Designing a Minibinder for a MEDS Domain-Containing Protein from Bacillus

Which surface does the binder cover? The target is a MEDS domain-containing protein from an unclassified Bacillus. The patch centres on F79 and F83, two aromatic residues on a target helix, with D80 between them. Around them lie D51, R52 and L55 on another helix, the loop residues G86 and E87, a second loop running from E118 to M123, and R155. The site therefore mixes a greasy centre with a charged and polar rim.

Target sequence: MEKKVIKEIGNLAKGHLFYNTYNADQYINNLISFIEGGLRQEHFCLIIENDRLWLKIKKRLTELFSAKQLERVIHMNNFDFYFSTGEFHVEAIVNYFSKTLSPFLSNNLGIRTWAHVEWGNGMDMTGKIKEFEQKAEEAVTSMNILAVCAYDEVRLNETMRKALLQTHTFYLSDKHD

The binder is a 79-residue minibinder. Its helices 1 and 3 supply most of the contacts, and Y75 on helix 4 adds one at the edge.

Starting binder sequence: MSNIEKFFKLASEIARGAGKVDEEVLKKAFLRLIRIYKKIKKNGEADEENLKQQLRFLLVGVFEDEDDEDPKELYKLIE

Predicted starting complex, target first:
Amino acid sequence: MEKKVIKEIGNLAKGHLFYNTYNADQYINNLISFIEGGLRQEHFCLIIENDRLWLKIKKRLTELFSAKQLERVIHMNNFDFYFSTGEFHVEAIVNYFSKTLSPFLSNNLGIRTWAHVEWGNGMDMTGKIKEFEQKAEEAVTSMNILAVCAYDEVRLNETMRKALLQTHTFYLSDKHD
Amino acid sequence: MSNIEKFFKLASEIARGAGKVDEEVLKKAFLRLIRIYKKIKKNGEADEENLKQQLRFLLVGVFEDEDDEDPKELYKLIE
């Protein structure tokens, strides 16, 4: 499958995107562009993100969008999402993802997802991330939605980066200064 | 409520407190979480590595700040 490097996320309608981020301001601007594009396409936007960063993002969103528009923006804490069964269990996470989206899809409501994938320092997540993204690709393709998986560059090793590039059609990274 | 259930409930509360609850309160809650973890570990009640994953996630997602020191002393409590 042909991989596509993109510069801006706001024009994408569907696909599985690996976002390699290392610049906090660009991360927030890309997430805002994702939400703006989703609202313009009448999609619900599911944002899986840590609460500390979400508070900063939500403040920006209330400055840019109306309360009515933001009714389509849904936040879930990423710790709760990834550890809902008490461990990082790949099949359970993908099933929970599909179950969460099912009401939207079955009612023919557009939805897109943005997930900030984090883990603790000193953990070897290489195998779990490869397995997770392989199964997530199958789910995203079947649902025909836009799904962004955002990873902090500092936590990726070369094996993980290669696996992420192999399991996503689209690639975005922050611009160097 | 079981020690495992207590652990996950407190871990989730700490995760959701990030940016909202005073950091010293969150640190005290994390220390309570460590005591529950040690009890689970001592009693063999669960897979130790799964609990360590949650604890390490919390240190990154809740306590690490771009402008602050690394929480080295908290990491030592996990082993």
């Amino acid at each position: 499958m042909e991989k596509k490097v993109i510069k801006e996320i706001g024009n994408l309608a569907k696909g599985h995107l690996f976002y390699n981020t290392y610049n906090a301001d660009q991360y927030i601007n890309n997430l805002i562009s994702f939400i703006e594009g989703g609202l313009r396409q009448e999609h619900f936007c599911l944002i899986i993100e840590n609460d500390r960063l979400w508070l900063k993002i939500k403040k920006r969103l209330t400055e840019l969008f109306s309360a009515k528009q933001l009714e389509r923006v849904i936040h879930m804490n990423n710790f709760d999402f990834y550890f809902s069964t008490g461990e990082f269990h790949v099949e359970a996470i993908v099933n929970y993802f599909s179950k969460t989206l099912s009401p939207f899809l079955s009612n023919n409501l557009g939805i897109r997802t943005w997930a900030h994938v984090e883990w603790g320092n000193g953990m070897d997540m290489t195998g779990k991330i490869k397995e997770f993204e392989q199964k997530a690709e199958e789910a995203v393709t079947s649902m025909n939605i836009l799904a962004v998986c955002a990873y902090d560059e500092v936590r990726l090793n070369e094996t993980m980066r290669k696996a992420l590039l192999q399991t996503h059609t689209f690639y975005l990274s922050d611009k160097h200064d | 409520m079981s020690n495992i259930e207590k652990f996950f409930k407190l871990a989730s509360e700490i995760a959701r407190g990030a940016g909202k609850v005073d950091e010293e309160v969150l640190k005290k809650a994390f220390l309570r979480l460590i005591r529950i973890y040690k009890k689970i570990k001592k009693n063999g009640e669960a897979d130790e590595e799964n609990l360590k994953q949650q604890l390490r996630f919390l240190l990154v997602g809740v306590f690490e700040d771009e402008d602050d020191e690394d929480p080295k002393e908290l990491y030592k409590l996990i082993e």

All structures and binding outcomes here are computed predictions from modelled interfaces; none has been measured. Each candidate below is compared with the best design so far.

1. Problem: F57 sits on the binder's helix 3 and E64 in the loop after it. What happens with the edits F57H and E64S together? Solution: The pair is predicted to weaken binding greatly, so the starting design stays the best design so far. F57 packs against target N78, F79, F83 and E118, while E64 hydrogen-bonds to N121 and, through its backbone, to R52. The model finds no reliable placement for the edited binder. Histidine is smaller and more polar than phenylalanine, which may suit the greasy centre less, but the two edits can't be separated.

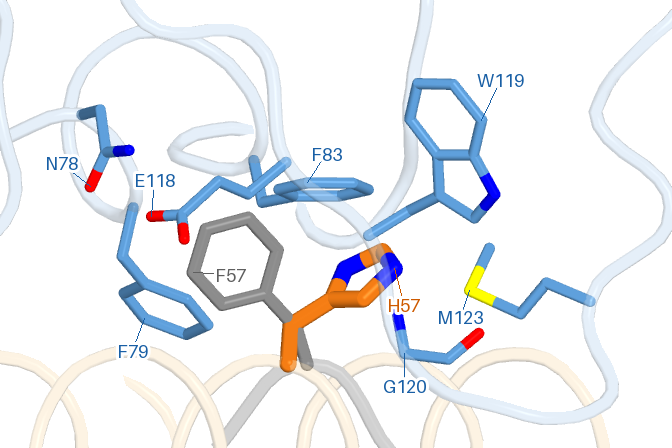
F57H in close-up, with the old side chain gray, the new one orange and target residues including N78, F79, F83 and E118 blue. Here and below, any dashes link polar atoms that lie close in one sampled model; the description keeps to bonds found in a majority of the models.

2. Problem: R16 is on the binder's helix 1. Can its charge be reversed with the edit R16E? Solution: Binding is predicted to become far weaker, and the best design so far is unchanged. R16 forms a salt bridge with target D80. E16 would bring a negative charge towards another negative charge, and the model no longer settles on a dependable pose. Since this is the only edit, the loss belongs to it, and charge repulsion is the likely reason.

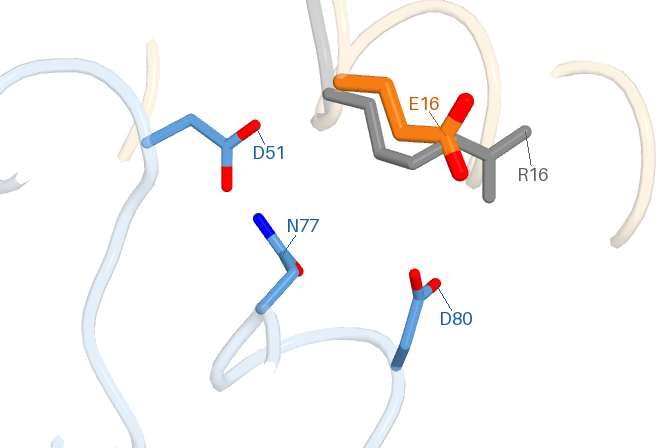
R16E laid onto the earlier design's pose, with target residues D51, N77 and D80.

3. Problem: How does the binder respond to valine at two places, through the edits A11V on helix 1 and F57V on helix 3? Solution: The modelled interaction gets much weaker, and the candidate is set aside. A11 packs on target F79, and F57 reaches N78, F79, F83 and E118. No trustworthy pose emerges for the double variant, so its new contacts can't be read. Valine is greasy but much smaller than phenylalanine, so lost bulk at position 57 may matter; A11V could also contribute.

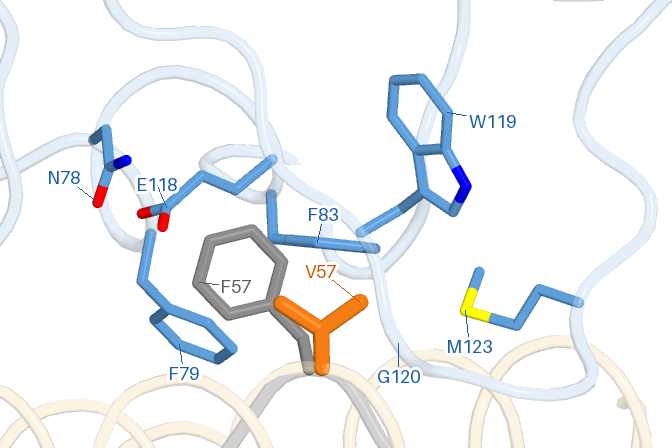
F57V laid onto the earlier design's pose, with target residues including N78, F79, F83 and E118.

4. Problem: G61 lies on the binder's helix 3 and has no side chain beyond hydrogen. What does the edit G61S do? Solution: It is predicted to strengthen binding by a large margin and becomes the best design so far. G61 makes only marginal contact with target R52, whereas S61 packs on N50. Serine also makes a helix less flexible than glycine does, which might help, but one small new contact doesn't account for so large a gain.

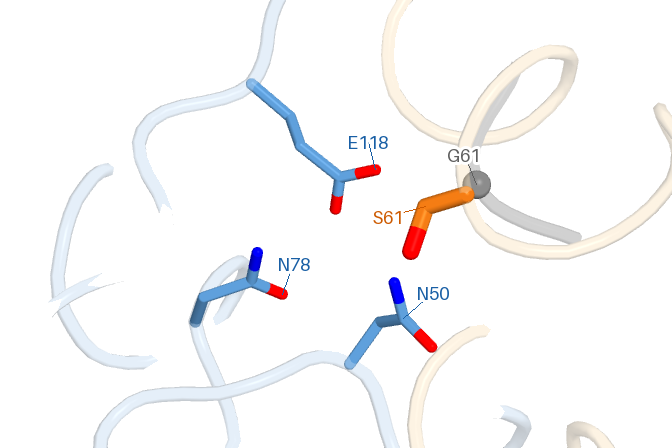
G61S in close-up, with target residues N50, N78 and E118.

5. Problem: With S61 in place, what follows from the edits F57Y on helix 3 and E64W in the loop? Solution: A much weaker interaction is predicted, so the S61 design remains the best. Y57 keeps all of F57's packing on target N78, F79, F83 and E118, and adds hydrogen bonds to N78 and to the backbone of F79. W64 keeps the backbone hydrogen bond to R52 but loses E64's hydrogen bond to N121 and salt bridge with R155. Tryptophan can't replace that negative charge, a plausible cost, though the pair leaves the blame unassigned.

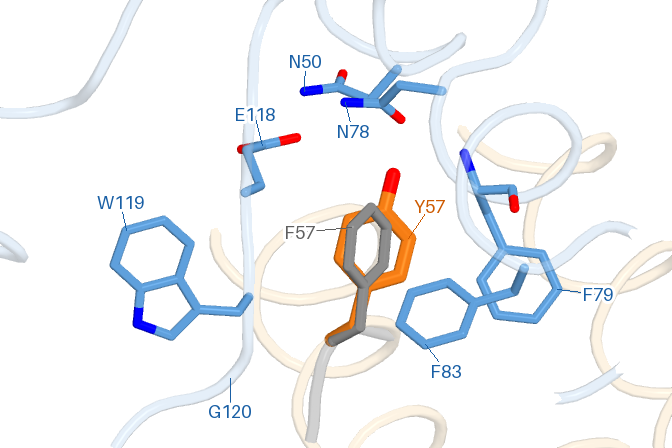
F57Y in close-up, with target residues including N78, F79, F83 and E118.

6. Problem: Two neighbouring positions on the binder's helix 3 change to aromatic side chains in the edits Q53H and R56F. Is that an improvement? Solution: Predicted binding is about the same, and the best design so far is kept. H53 still packs on target F83 and M123 and extends to F88 and M125. F56 still touches G120 and M123 but gives up R56's hydrogen bond to the backbone of N121. Elsewhere, Y75 loses a hydrogen bond to N121 while S61 gains one to E118. Extra packing and lost polar contacts may roughly cancel.

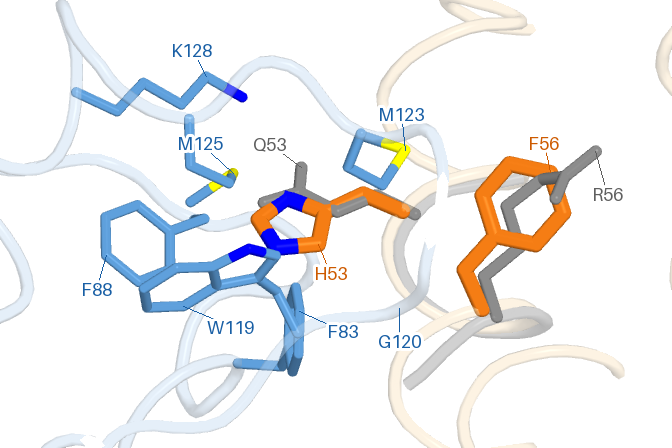
Q53H and R56F in close-up, with target residues including F83, F88, G120, M123 and M125.

7. Problem: What if helix 1 gives up a positive charge and helix 3 gains one, through the edits R16M and N50R? Solution: The modelled interaction becomes far weaker, and the candidate isn't carried forward. R16 pairs with target D80 in a salt bridge, and N50 packs on and hydrogen-bonds to E87. The variant has no pose clear enough to show what replaces these contacts. Methionine has no charge to offer D80, which may explain part of the loss; the share due to N50R is unknown.

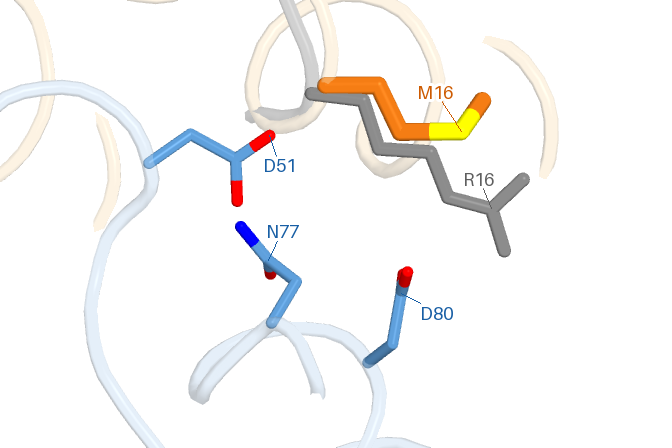
R16M laid onto the earlier design's pose, with target residues D51, N77 and D80.

8. Problem: V60 is on the binder's helix 3. Does a slightly larger greasy side chain help there, as in the edit V60L? Solution: No real change is predicted, so V60 stays. It packs on target G120 and R155, while L60 makes only glancing contact with W119, G120, N121 and R155. F8 gains packing on S84 and F57 on W119, but E64 loses its salt bridge with R155 and Y75 its packing on N121. The gains and losses appear to balance.

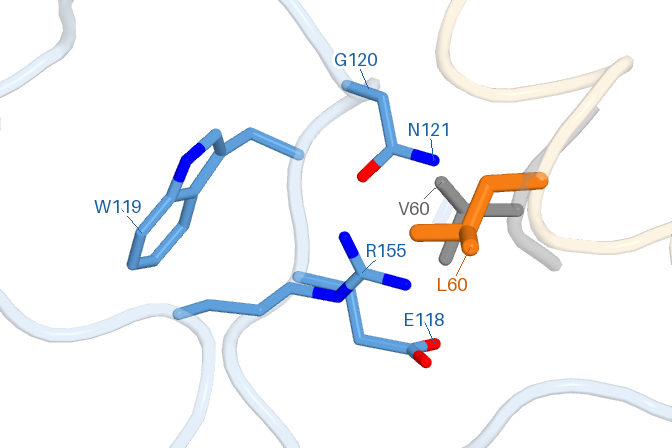
V60L in close-up, with target residues E118, W119, G120, N121 and R155.

9. Problem: One edit, F8Q, puts a polar side chain on helix 1; the other, Q53M, puts a greasy one on helix 3. What is their joint effect? Solution: The pair is predicted to strengthen binding, and it becomes the best design so far. Q8 gives up F8's packing on target F79 and F83 and touches G86 instead. M53 keeps Q53's contacts with F83 and M123 and adds F88, M125 and K128. F57 also gains packing on Y82 and W119. Methionine's long, greasy side chain suits these mostly nonpolar neighbours, a likely source of the gain, though F8Q isn't tested alone.

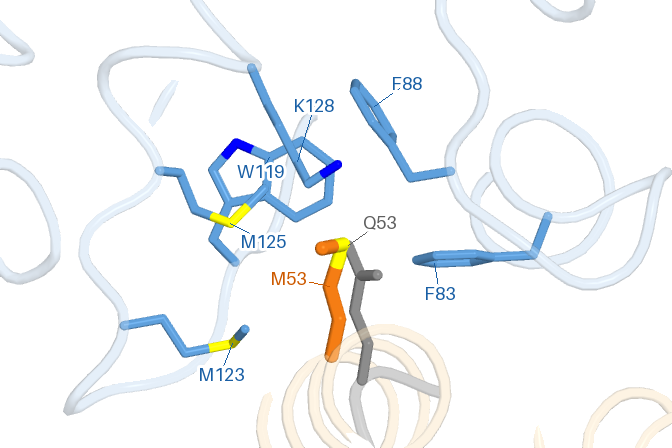
Q53M in close-up, with target residues F83, F88, W119, M123, M125 and K128.

10. Problem: D67 sits in a binder loop. Does lengthening the acid with the edit D67E matter? Solution: Binding is predicted to stay about the same, and D67 is retained. Neither D67 nor E67 has a steady contact with the target. The negative charge is also conserved, so a neutral result is unsurprising.

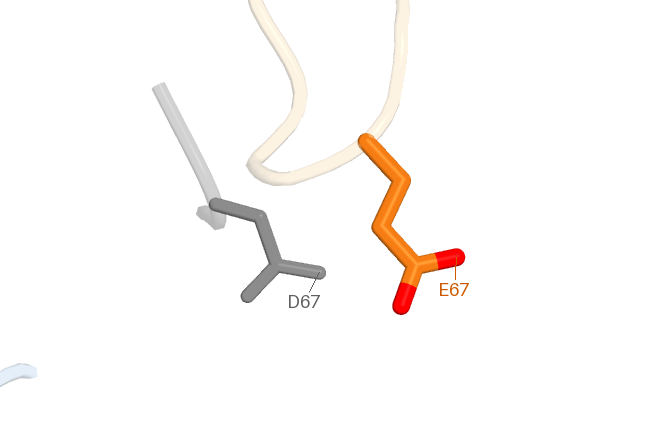
D67E, with the old binder laid onto the new pose and no target residue close enough to be drawn.

11. Problem: How do the edits S12R on helix 1 and P71V on helix 4 act together? Solution: The modelled interaction gets stronger, and this candidate becomes the best design so far. S12 hydrogen-bonds to target D80. R12 replaces that with packing on F79 and a hydrogen bond to the backbone of S84. Position 71 has no steady target contact before or after, while E64 gains a salt bridge with K56. Arginine's longer side chain can reach more of the surface, which may help, but a contribution from V71 can't be excluded.

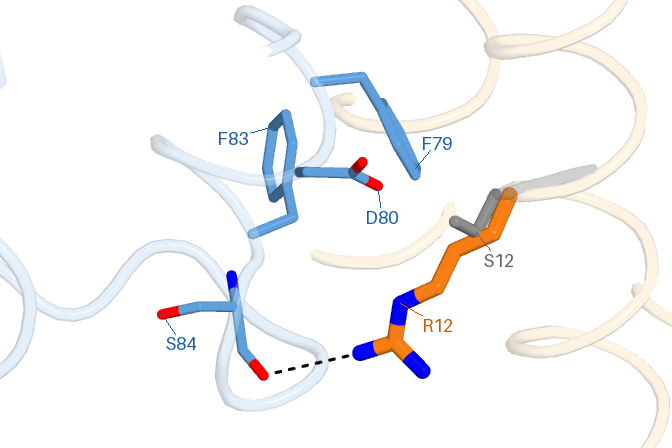
S12R in close-up, with target residues F79, D80, F83 and S84.

12. Problem: A18 occupies a binder loop. Is there a benefit in a longer polar side chain, through the edit A18Q? Solution: Weaker binding is predicted, so A18 remains. A18 packs on target R52; Q18 keeps that contact, adds packing on D51 and hydrogen-bonds to the D51 backbone. The contacts look richer and so don't explain the loss.

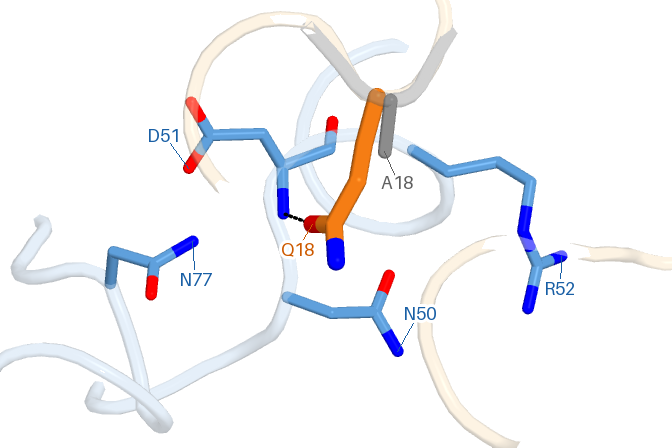
A18Q in close-up, with target residues N50, D51, R52 and N77.

13. Problem: The same loop takes a smaller polar residue and a reversed charge in the edits A18S and K20E. How does it fare? Solution: The candidate is predicted to bind less well, and the best design so far stands. S18 still packs on target R52 and adds a hydrogen bond to its backbone. E20 keeps K20's packing on L55 but loses the salt bridge with D51. Two negative charges now face each other there, a probable penalty. Q8 also loses G86, and N50 its hydrogen bond to the F88 backbone, so A18S may share the cost.

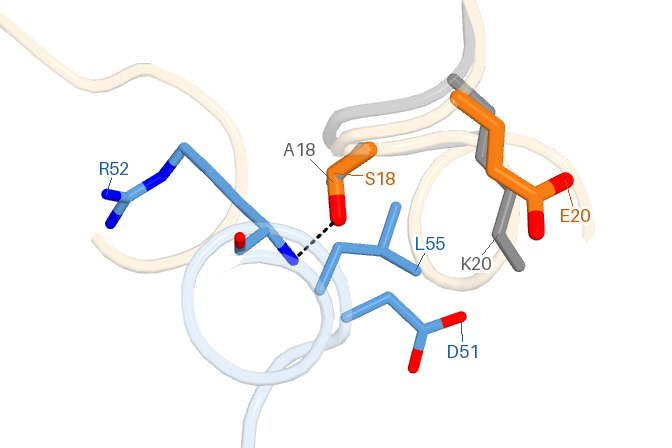
A18S and K20E in close-up, with target residues D51, R52 and L55.

14. Problem: E49 is on the binder's helix 3. Can its side chain be shortened with the edit E49D? Solution: Little or no change in binding is predicted, and E49 is kept. E49 grazes target M123, and D49 has no steady contact at all. Losing so slight a touch while preserving the charge would be expected to matter little.

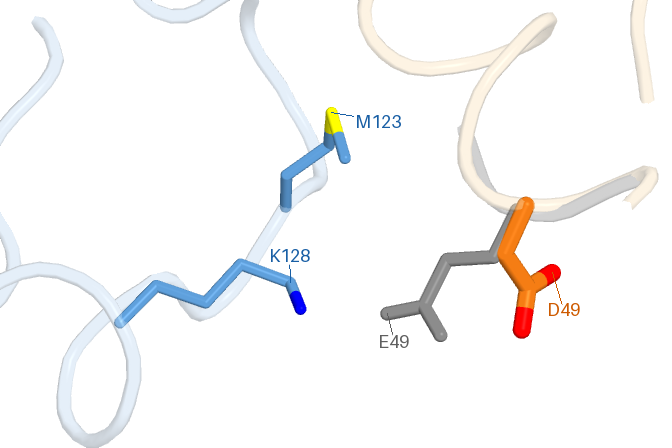
E49D in close-up, with target residues M123 and K128.

15. Problem: What do the edits L58P on helix 3 and Y75L on helix 4 do to the complex? Solution: Binding is predicted to weaken severely, and neither edit is adopted. P58 still packs on target F79, as L58 does, but L75 loses Y75's packing on N121. V62 also loses its backbone hydrogen bond to R52. Proline tends to disrupt a helix, so damage to helix 3 is a reasonable suspicion, although Y75L is present too.

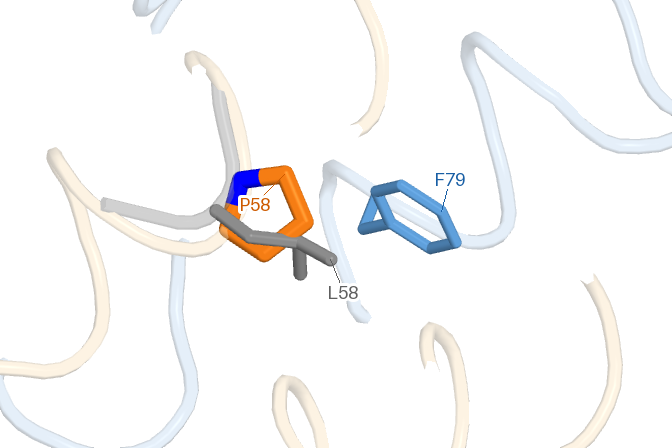
L58P in close-up, with target residue F79.

16. Problem: Can a flexible greasy side chain stand in at position 57 while a loop acid becomes aromatic, through the edits F57M and E66Y? Solution: The modelled interaction gets weaker, so F57 and E66 stay. M57 still packs on target N78, F79, F83 and W119 but loses Y82 and E118. Y66 exchanges E66's salt bridge with R155 for packing on and a hydrogen bond to N121, and E64 loses its salt bridge with K56. Less aromatic contact and less charge pairing could each contribute.

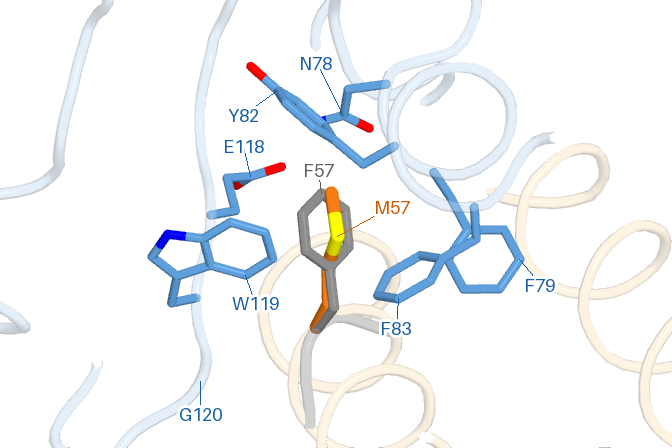
F57M in close-up, with target residues including N78, F79, Y82, F83, E118 and W119.

17. Problem: Does serine at position 61 still matter once the surrounding binder has changed? The edit S61G restores glycine. Solution: Predicted binding is about the same, and S61 is kept. S61 packs on target N50 and makes a backbone hydrogen bond to R52. G61 loses the packing but keeps the backbone bond. The large advantage predicted for serine in the original background isn't seen in this one, so its value seems to depend on context.

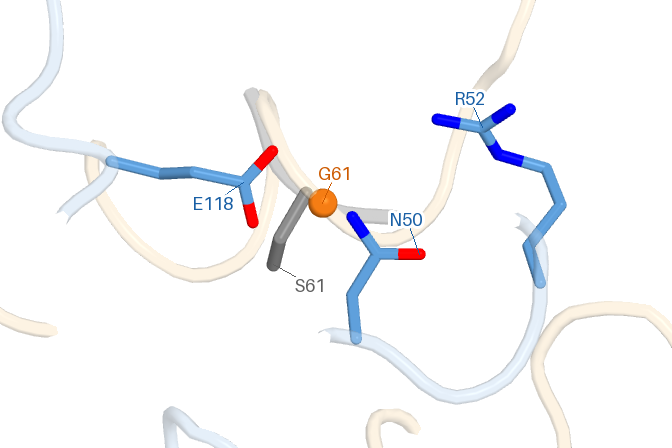
S61G in close-up, with target residues N50, R52 and E118.

Which design finishes as the overall best? It is the one carrying F8Q, S12R, Q53M, G61S and P71V, and its predicted binding is far stronger than the starting design's.

Final binder sequence: MSNIEKFQKLAREIARGAGKVDEEVLKKAFLRLIRIYKKIKKNGEADEENLKMQLRFLLVSVFEDEDDEDVKELYKLIE

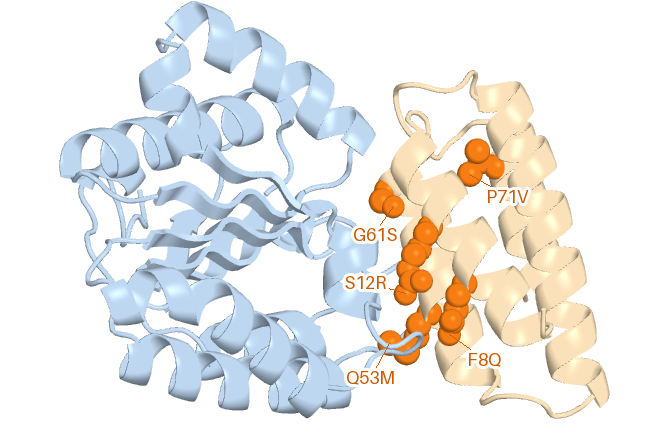
The whole final complex, with the target pale blue, the binder pale orange and the side chains that differ from the start shown as orange spheres.

What does this target want from a binder? The predictions favor a large aromatic side chain at position 57, facing F79 and F83. Histidine, valine, tyrosine and methionine all appear in weaker candidates, though always beside another edit. They favor a positive charge at position 16 to meet D80; reversing it alone is costly. Lysine at 20, opposite D51, looks useful for the same reason, with less certainty.

Methionine at 53 suits the patch around F83, F88 and M123, and arginine at 12 can reach F79 and S84, but both arrived with partners. Small alanine is preferred at 18, where added hydrogen bonds bring no predicted benefit. Acids at 64 and 66 can pair with K56 and R155, and replacing them accompanies losses.

Positions 49, 60 and 67 tolerate the modest edits tried, while the benefit of serine at 61 varies with background. The main things to avoid are negative charge facing D80 or D51 and, more tentatively, proline within helix 3 and loss of the aromatic group at 57.